# Changing a nanobody against a muconolactone isomerase domain protein

The target was a muconolactone isomerase domain-containing protein from Bacteroidota, possibly a single domain of the full protein. Its site combined exposed hydrophobic side chains with charged residues, spread over helices, loops and strands. All structures and binding effects described here were computed, not measured.

Target sequence: MNRIILNITCELDKVPNIDVLLPKEFARGEELKQEGVLEHLFLKDNRMGAVLVFKDVDEARAQKIATSFPLFKYFEIDYIIADKLY

Starting nanobody sequence: QVQLVESGGGLVQPGGSLRLSCAASGFTFRDYIMGWYRQAPGKQRELVARFRWGSSGYYADSVKGRFTISGDNAKNTVYLQMNSLKPEDTAVYYCNALTIRPGDNLEDLKYWGQGTQVTVSS

A model of the two together, with the target as the first chain:
């Protein structure tokens, strides 16, 4: 069963209104988790972004869902299509 | 319990300098965006400077080139070096921490200190 992995880079402290946007970003992530789309969320060790694992969506759907993140315009995203083996 | 305590405020003449400190306890800096905000009488609180450990920081246009935010992880302290102070910089200055790690409680994302007064007057 395939997954769409989003490798997100973002310099959060450079976002002008991060104090308003970040809580909304977290709320959107929680919605996607409850819908069963966001399977895993990892914070990068350097805190310059996150890795998200989307389940039961294709890449086109994943790209559309990514545009719904409040911080989307500040993201650089690499999309990786992968099969879950274990 | 997360606590932020500002110090270093005071009265200074125009053109002078002050260094504000924000001593933090109850968290690890790498999971927070640290910032300084100020509020002048009759005005809304405004961002002055913000940084995350390892970054060059983000500054309001009104303070660029004059103010520098920095941190000391060993002391759990964030600083604001304020040079070339102007009467317009007169305000109560607040330290702020914004978590980048939401945990299970999405309601406690921001923490504020009590503030320290800076007055720039001849």
């Amino acid at each position: 069963m395939n997954r769409i992995i989003l490798n997100i880079t973002c310099e959060l402290d450079k976002v002008p209104n991060i104090d308003v946007l970040l809580p909304k970003e977290f709320a959107r992530g929680e919605e996607l988790k409850q819908e069963g789309v966001l399977e895993h969320l990892f914070l990068k060790d350097n805190r310059m972004g996150a890795v998200l694992v989307f389940k039961d969506v294709d890449e086109a759907r994943a790209q559309k869902i990514a545009t719904s993140f409040p911080l989307f315009k500040y993201f650089e995203i690499d999309y990786i299509i992968a099969d879950k083996l274990y | 319990q997360v606590q932020l305590v500002e110090s270093g405020g005071g009265l200074v003449q125009p053109g002078g300098s002050l260094r504000l400190s924000c001593a933090a306890s109850g968290f690890t800096f790498r999971d927070y965006i640290m910032g300084w905000y100020r509020q002048a009488p009759g005005k809304q609180r405004e961002l002055v400077a913000r940084f995350r450990w390892g970054s060059s920081g983000y500054y309001a246009d009104s303070v660029k080139g004059r103010f520098t935010i920095s941190g000391d992880n060993a002391k759990n302290t964030v600083y604001l070096q304020m040079n070339s102070l102007k009467p317009e910089d007169t305000a109560v200055y607040y330290c702020n921490a914004l978590t980048i790690r939401p945990g299970d409680n999405l309601e406690d994302l921001k923490y504020w200190g009590q503030g320290t007064q800076v007055t720039v007057s001849s």

Numbering runs sequentially along each chain, without an antibody scheme. The target's hydrophobic surface included Leu12, Ile18, Leu22, Pro23, Phe26 and Leu43, while Asp13, Lys14, Asp19, Asp45 and Arg47 supplied charge. Every change was in the nanobody, and the contact partners named belong to the target. Each mutant was built on the running best and compared with it.

## R30S/L98F/K110S

In the nanobody, Arg30 of CDR1 formed a salt bridge with the target's Asp45. In CDR3, Leu98 packed against Ile18, Asp19 and Leu22, and Lys110 hydrogen-bonded to the Asp19 backbone. Predicted affinity was far lower, and the mutant could not be placed reliably. Lost polar contacts or crowding by phenylalanine could have been responsible.

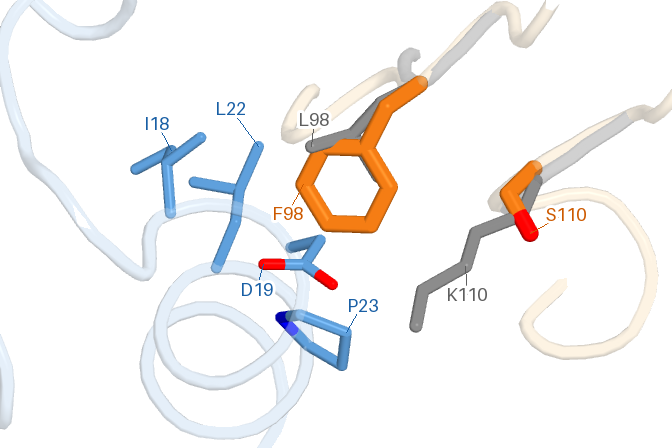
L98F and K110S overlaid on the earlier pose near target Ile18, Asp19 and Leu22, with old side chains gray, new ones orange and target residues blue. These views use one predicted model apiece and draw its polar contacts as dashes; the text counts only contacts that most of the models share.

## R50H/G57V/P102V

Arg50 of CDR2 paired with the target's Asp19, bonded to the backbone of Val15 and Pro16, and lay against Asp13 and Ile18. The Gly57 backbone bonded to Lys14, and Pro102 of CDR3 rested on Phe26. Predicted affinity fell sharply, with no dependable pose. Histidine probably lacked arginine's reach, though replacing glycine and proline may also have reshaped the loops.

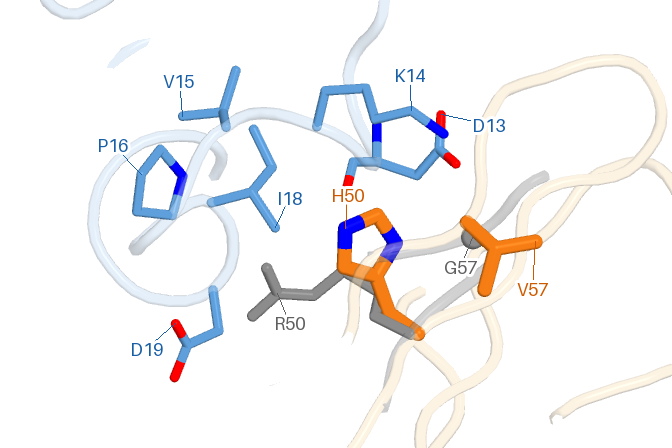
R50H and G57V overlaid on the earlier pose near target Asp13, Lys14, Val15, Pro16 and Asp19.

## R52L

Arg52 of CDR2 lay against the target's Asp13, Arg47 and Met48 and bonded to the Asn46 backbone. With leucine, predicted affinity was higher, and this became the running best.

Leu52 kept that packing and made a backbone hydrogen bond to Asp13. Elsewhere, Arg30 gained a backbone bond to Arg47, Ser55 a bond to Lys14, and Ile100 contact with Leu43, while Arg50 lost its salt bridge. Leucine probably covered the same surface without putting a positive charge beside the target's Arg47.

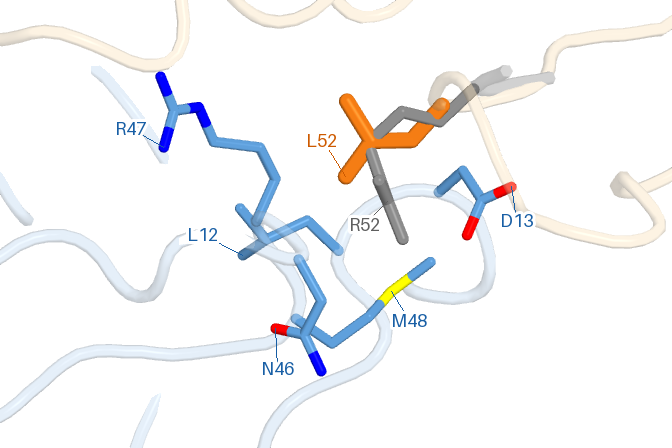
R52L beside target Asp13, Asn46, Arg47 and Met48.

## W53L

Trp53 of CDR2 only grazed the target's Met48. Predicted affinity was essentially unchanged, so tryptophan stayed. Leu53 made no lasting contact, Leu106 picked up packing on Phe26, and Arg30 lost its backbone bond to Arg47. The large ring had apparently contributed little.

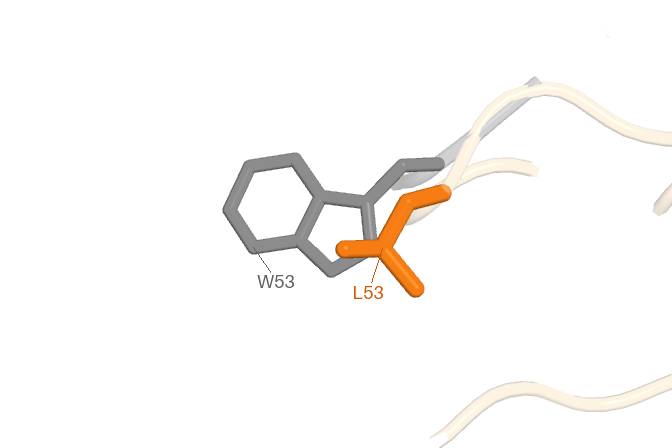
W53L, with no target residue near enough to draw.

## R50Y/L52R/L98F

Arg50 now bonded to the backbone of the target's Asp13, Val15 and Pro16. Leu52 covered Asp13, Arg47 and Met48, and Leu98 sat on Ile18, Asp19 and Leu22. The mutant had much lower predicted affinity and no trustworthy pose. It undid the favorable leucine, but the starting design had docked with Arg52, so the two new aromatic rings were the likelier problem.

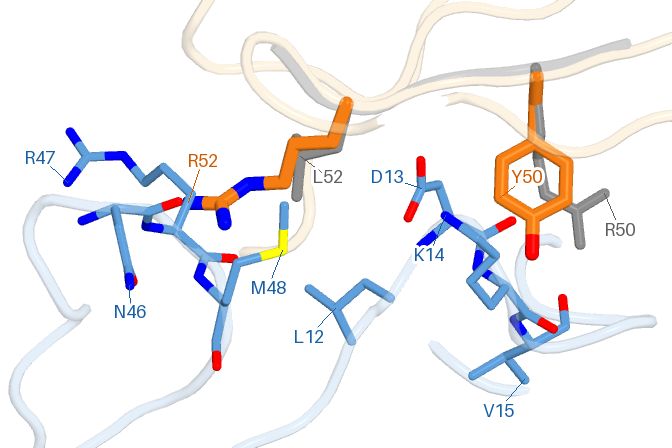
R50Y and L52R overlaid on the earlier pose near target Asp13, Val15, Arg47 and Met48.

## D31E/I100M/L109V

Asp31 of CDR1 formed a salt bridge with the target's Arg47. In CDR3, Ile100 packed on Leu12, Leu43 and Arg47, and Leu109 on Pro23 and Phe26. Predicted affinity came out lower.

Glu31 scarcely reached Arg47, Met100 lost Leu43, and Val109 kept both partners. Arg50 regained its salt bridge, but Arg30 lost its bonds to Asp45 and Arg47. The disrupted CDR1 pairing was a plausible cause, suggesting that side-chain length mattered as well as charge.

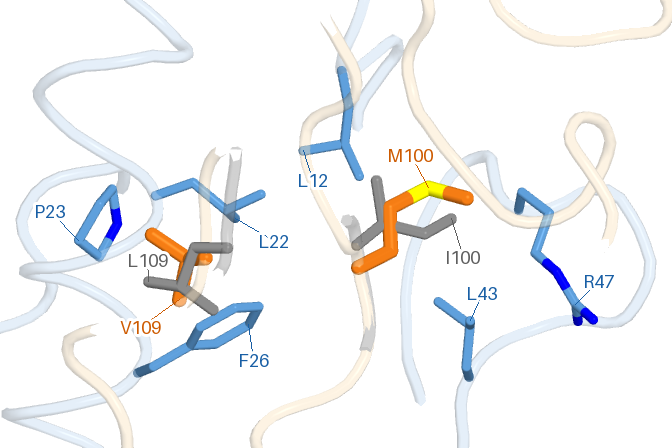
I100M and L109V near target Leu12, Pro23, Phe26, Leu43 and Arg47.

## Y58L/I100V/R101I

Tyr58 of CDR2 leaned on the target's Lys14, Ile100 covered Leu12, Leu43 and Arg47, and Arg101 sat near the like-charged Arg47. Predicted affinity hardly moved, and the running best stood.

Leu58 and Ile101 made only glancing contacts, and Val100 lost Leu43. The Arg30 backbone bond to Arg47 and the Ser55 bond to Lys14 also went. Any relief of charge repulsion may have been offset by looser contact.

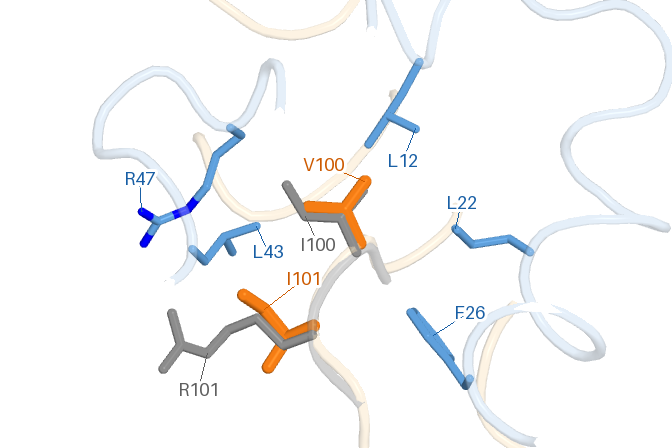
I100V and R101I near target Leu12, Phe26, Leu43 and Arg47.

## W53S/Y58N/T99S

Trp53 brushed the target's Met48, Tyr58 rested on Lys14, and Thr99 of CDR3 skimmed Leu22 and Phe26. The result was about the same predicted affinity, and nothing was kept.

Ser53 had no steady partner, while Asn58 and Ser99 touched only lightly. Ile100 gained Leu22, and the same Arg30 and Ser55 bonds disappeared. Neither aromatic ring seemed essential.

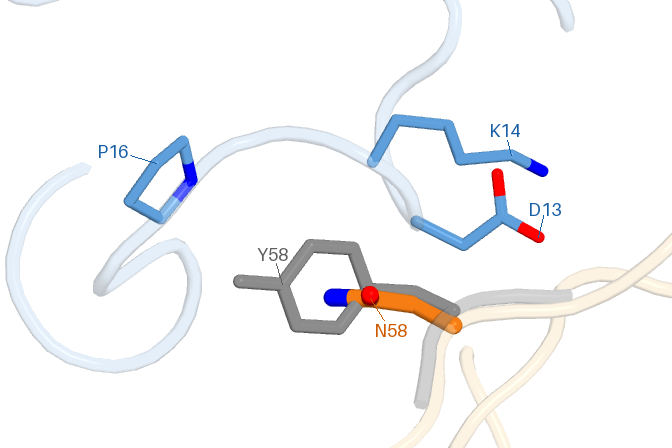
Y58N beside target Asp13, Lys14 and Pro16.

## T99S/I100V/L109Y

Within CDR3, Thr99 lay at the margin of the target's Leu22 and Phe26, Ile100 met Leu12, Leu43 and Arg47, and Leu109 spanned Pro23 and Phe26. Predicted affinity stayed level, leaving the running best in place.

Ser99 remained marginal, Val100 gave up Leu43, Tyr109 gave up Phe26, and those Arg30 and Ser55 bonds again vanished. The contacts did not explain why these losses were tolerated.

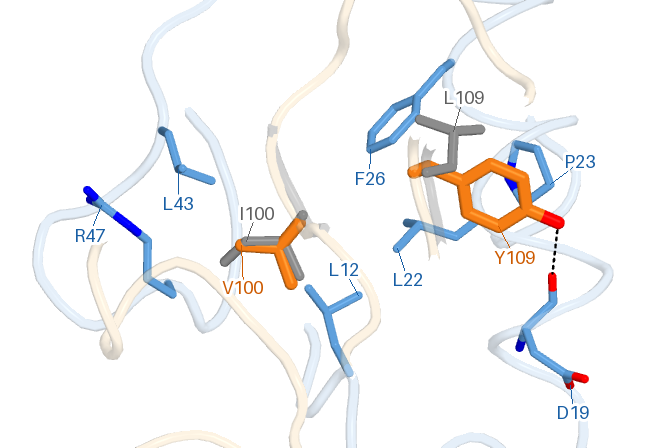
I100V and L109Y near target Leu12, Pro23, Phe26 and Arg47.

## F29I/W53M/G103T

Phe29 of CDR1 and Gly103 of CDR3 had no steady target contact, and Trp53 just reached the target's Met48. Predicted affinity rose, and all three changes entered the running best.

Thr103 now packed on Phe26, whereas Ile29 stayed out of contact and Met53 remained peripheral. Arg30 lost its backbone bond to Arg47, Arg50 its packing on Ile18, and Gly57 its bond to Lys14. Added cover for the Phe26 ring could explain the gain, but no mutant isolated it.

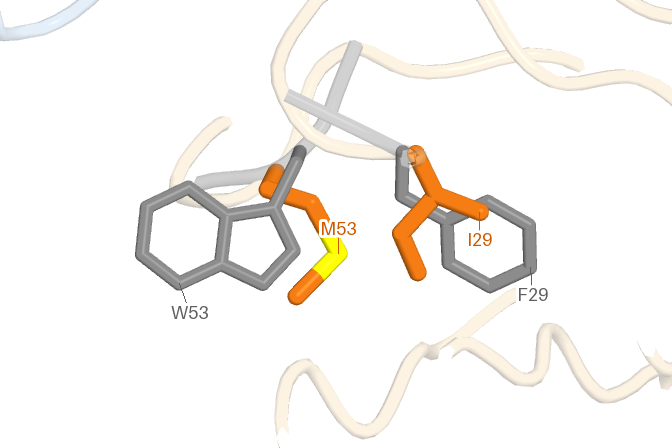
W53M and F29I, with no target residue near enough to draw.

## R50K/S55N/T99G

Arg50 bonded to the backbone of the target's Asp13 and Val15, Ser55 of CDR2 bonded to Asp13 and Lys14, and Thr99 grazed Leu22 and Phe26. This mutant's predicted affinity was lower.

Lys50 held only Val15. Asn55 bonded to Glu11 and Asp13 and packed on Met48, but released Lys14, and Gly99 stayed marginal. Leu52 lost Arg47 and Thr103 lost Phe26. Lysine may have been unable to bridge backbone groups as arginine's broad guanidinium did, and glycine may have loosened CDR3.

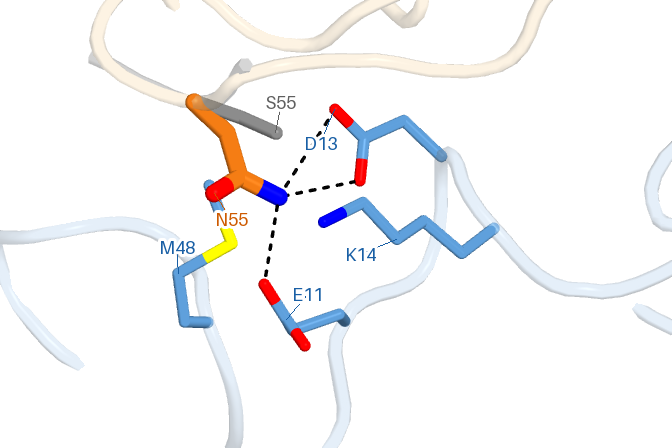
S55N beside target Glu11, Asp13, Lys14 and Met48.

## I33G/G57N/L109V

Ile33 of CDR1 nestled against the target's Leu12, Asp13 and Ile18. Gly57 skirted Asp13 and Lys14, and Leu109 lay on Pro23 and Phe26. A large drop in predicted affinity followed, with no reliable placement. Removing the Ile33 side chain probably left a hydrophobic gap, although the other changes may have contributed.

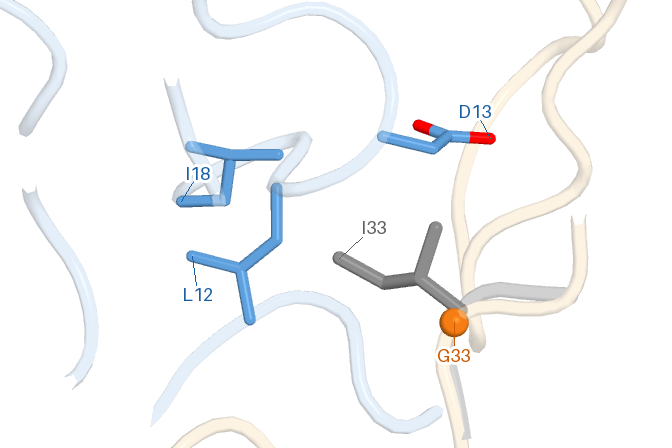
I33G overlaid on the earlier pose near target Leu12, Asp13 and Ile18.

## L109Y

Leu109 packed against the target's Pro23 and Phe26. Tyrosine alone gave lower predicted affinity, retaining Pro23 but losing Phe26. Leucine's compact branch seemed to suit this surface better. The earlier mutant containing Tyr109 had been neutral, so its companion changes or different background may have masked the cost.

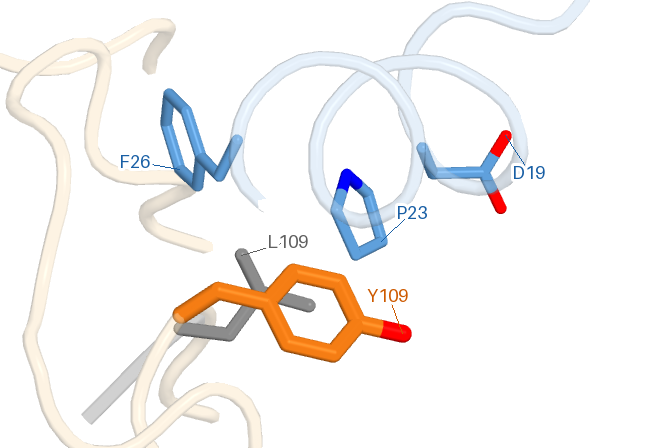
L109Y beside target Asp19, Pro23 and Phe26.

## R30K/F51W/G57K

Arg30 held the target's Asp45 through a salt bridge and a bond to its backbone. In CDR2, Phe51 brushed Asp13, and Gly57 brushed Asp13 and Lys14. Predicted affinity was much lower.

Lys30 lost Asp45 yet stayed near the like-charged Arg47, and Trp51 and Lys57 found no steady partners. Ile33 came off Leu12 and Asp13, and Arg50 lost Asp13 while regaining Ile18. Lysine apparently kept arginine's repulsion without its attraction, and the bulkier CDR2 residues may have disturbed the fit.

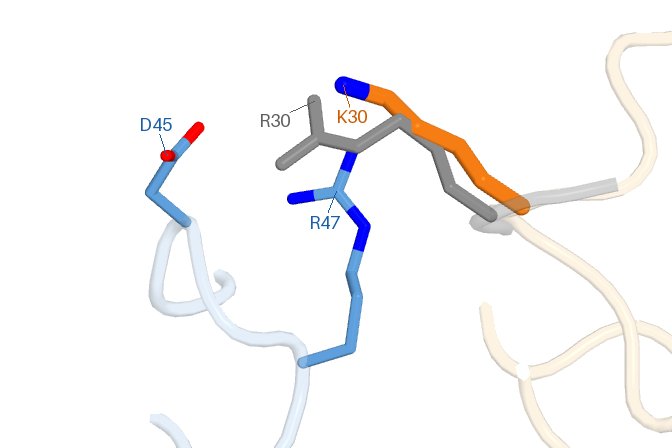
R30K beside target Asp45 and Arg47.

## I33L/R50Y/S55G

Ile33 packed on the target's Leu12, Asp13 and Ile18, Arg50 bonded to the Asp13 and Val15 backbone, and Ser55 bonded to Asp13 and Lys14. Predicted affinity dropped steeply, and no convincing complex emerged. All three changes bore on the stretch around Asp13, so altered shape and lost hydrogen bonds may have compounded each other.

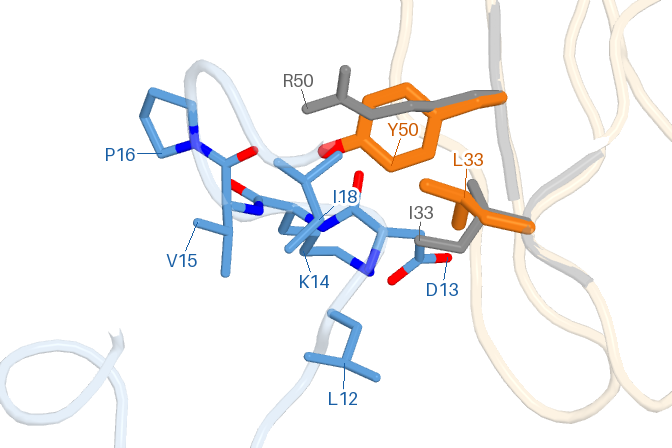
I33L and R50Y overlaid on the earlier pose near target Leu12, Asp13, Val15 and Ile18.

## Y58K/I100V/K110Q

Tyr58 by now only grazed the target's Asp13, Ile100 packed on Leu12, Leu43 and Arg47, and Lys110 formed a salt bridge with Asp19. Predicted affinity was higher, making this mutant the running best.

Lys58 packed on Lys14, Val100 kept Leu12 and Arg47, and Gln110 scarcely met Asp19. The contacts did not readily explain the gain. The new packing may have helped, and an exposed salt bridge can be worth little, but no single change could be credited.

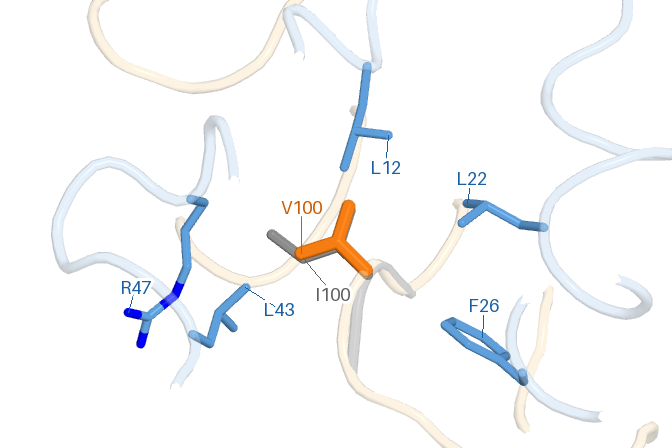
I100V near target Leu12, Leu43 and Arg47.

## R50E/L52I/S55E

Arg50 bonded to the backbone of the target's Asp13 and Val15. Leu52 lay on Asp13 and Arg47, and Ser55 bonded to Asp13 and Lys14 while touching Met48. Predicted affinity was far lower, with no credible pose. The glutamates probably replaced hydrogen-bond donors with negative charge near Asp13, and the effect of isoleucine could not be separated.

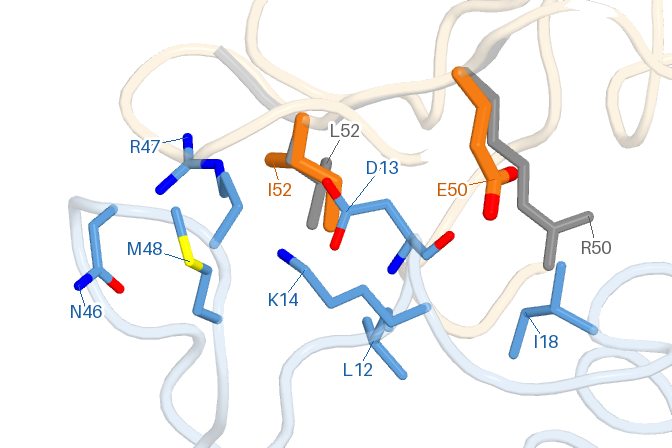
R50E and L52I overlaid on the earlier pose near target Asp13, Lys14, Arg47 and Met48.

## F29I/R52L/W53M/Y58K/I100V/G103T/K110Q

The overall best design carried these changes. Its interface was confidently modelled, and its predicted affinity was far higher than that of the starting nanobody.

Final sequence: QVQLVESGGGLVQPGGSLRLSCAASGFTIRDYIMGWYRQAPGKQRELVARFLMGSSGKYADSVKGRFTISGDNAKNTVYLQMNSLKPEDTAVYYCNALTVRPTDNLEDLQYWGQGTQVTVSS

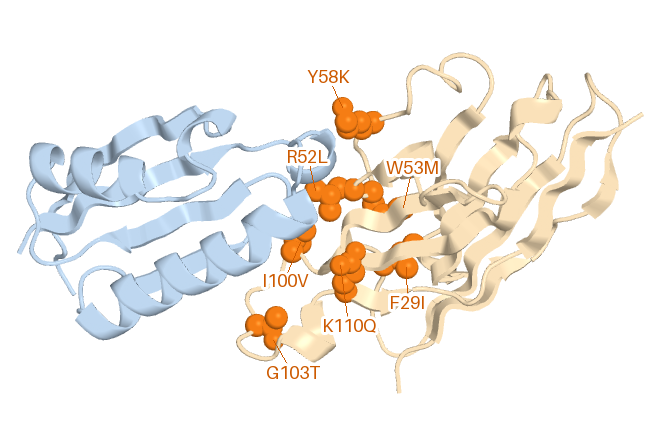
The final complex, with the target pale blue, the nanobody pale orange and the changed side chains as orange spheres.

The predictions favored compact, largely nonpolar side chains over the target's hydrophobic surface. The nanobody's Ile33 covered Leu12 and Ile18, Leu98 covered Ile18 and Leu22, and Val100 met Leu12, while Pro102, Thr103 and Leu109 gathered around Phe26. The clearest single changes favored leucine over arginine at nanobody position 52, beside the target's Arg47, and over tyrosine at 109.

They also favored particular polar partners: nanobody Arg30 and Asp31 opposite the target's Asp45 and Arg47, Arg50 against the Asp13 and Val15 backbone, and Ser55 and Ser56 along Asp13 and Lys14. Every mutant that replaced Arg30, Asp31, Ile33, Arg50, Ser55, Gly57 or Leu98 had lower predicted affinity, though always with other changes present. Nanobody positions 53 and 58 were more forgiving. On this evidence, the changes to avoid were acids facing the target's Asp13, aromatic rings at nanobody positions 50 and 98, and the assumption that a side chain of the same charge would preserve a contact.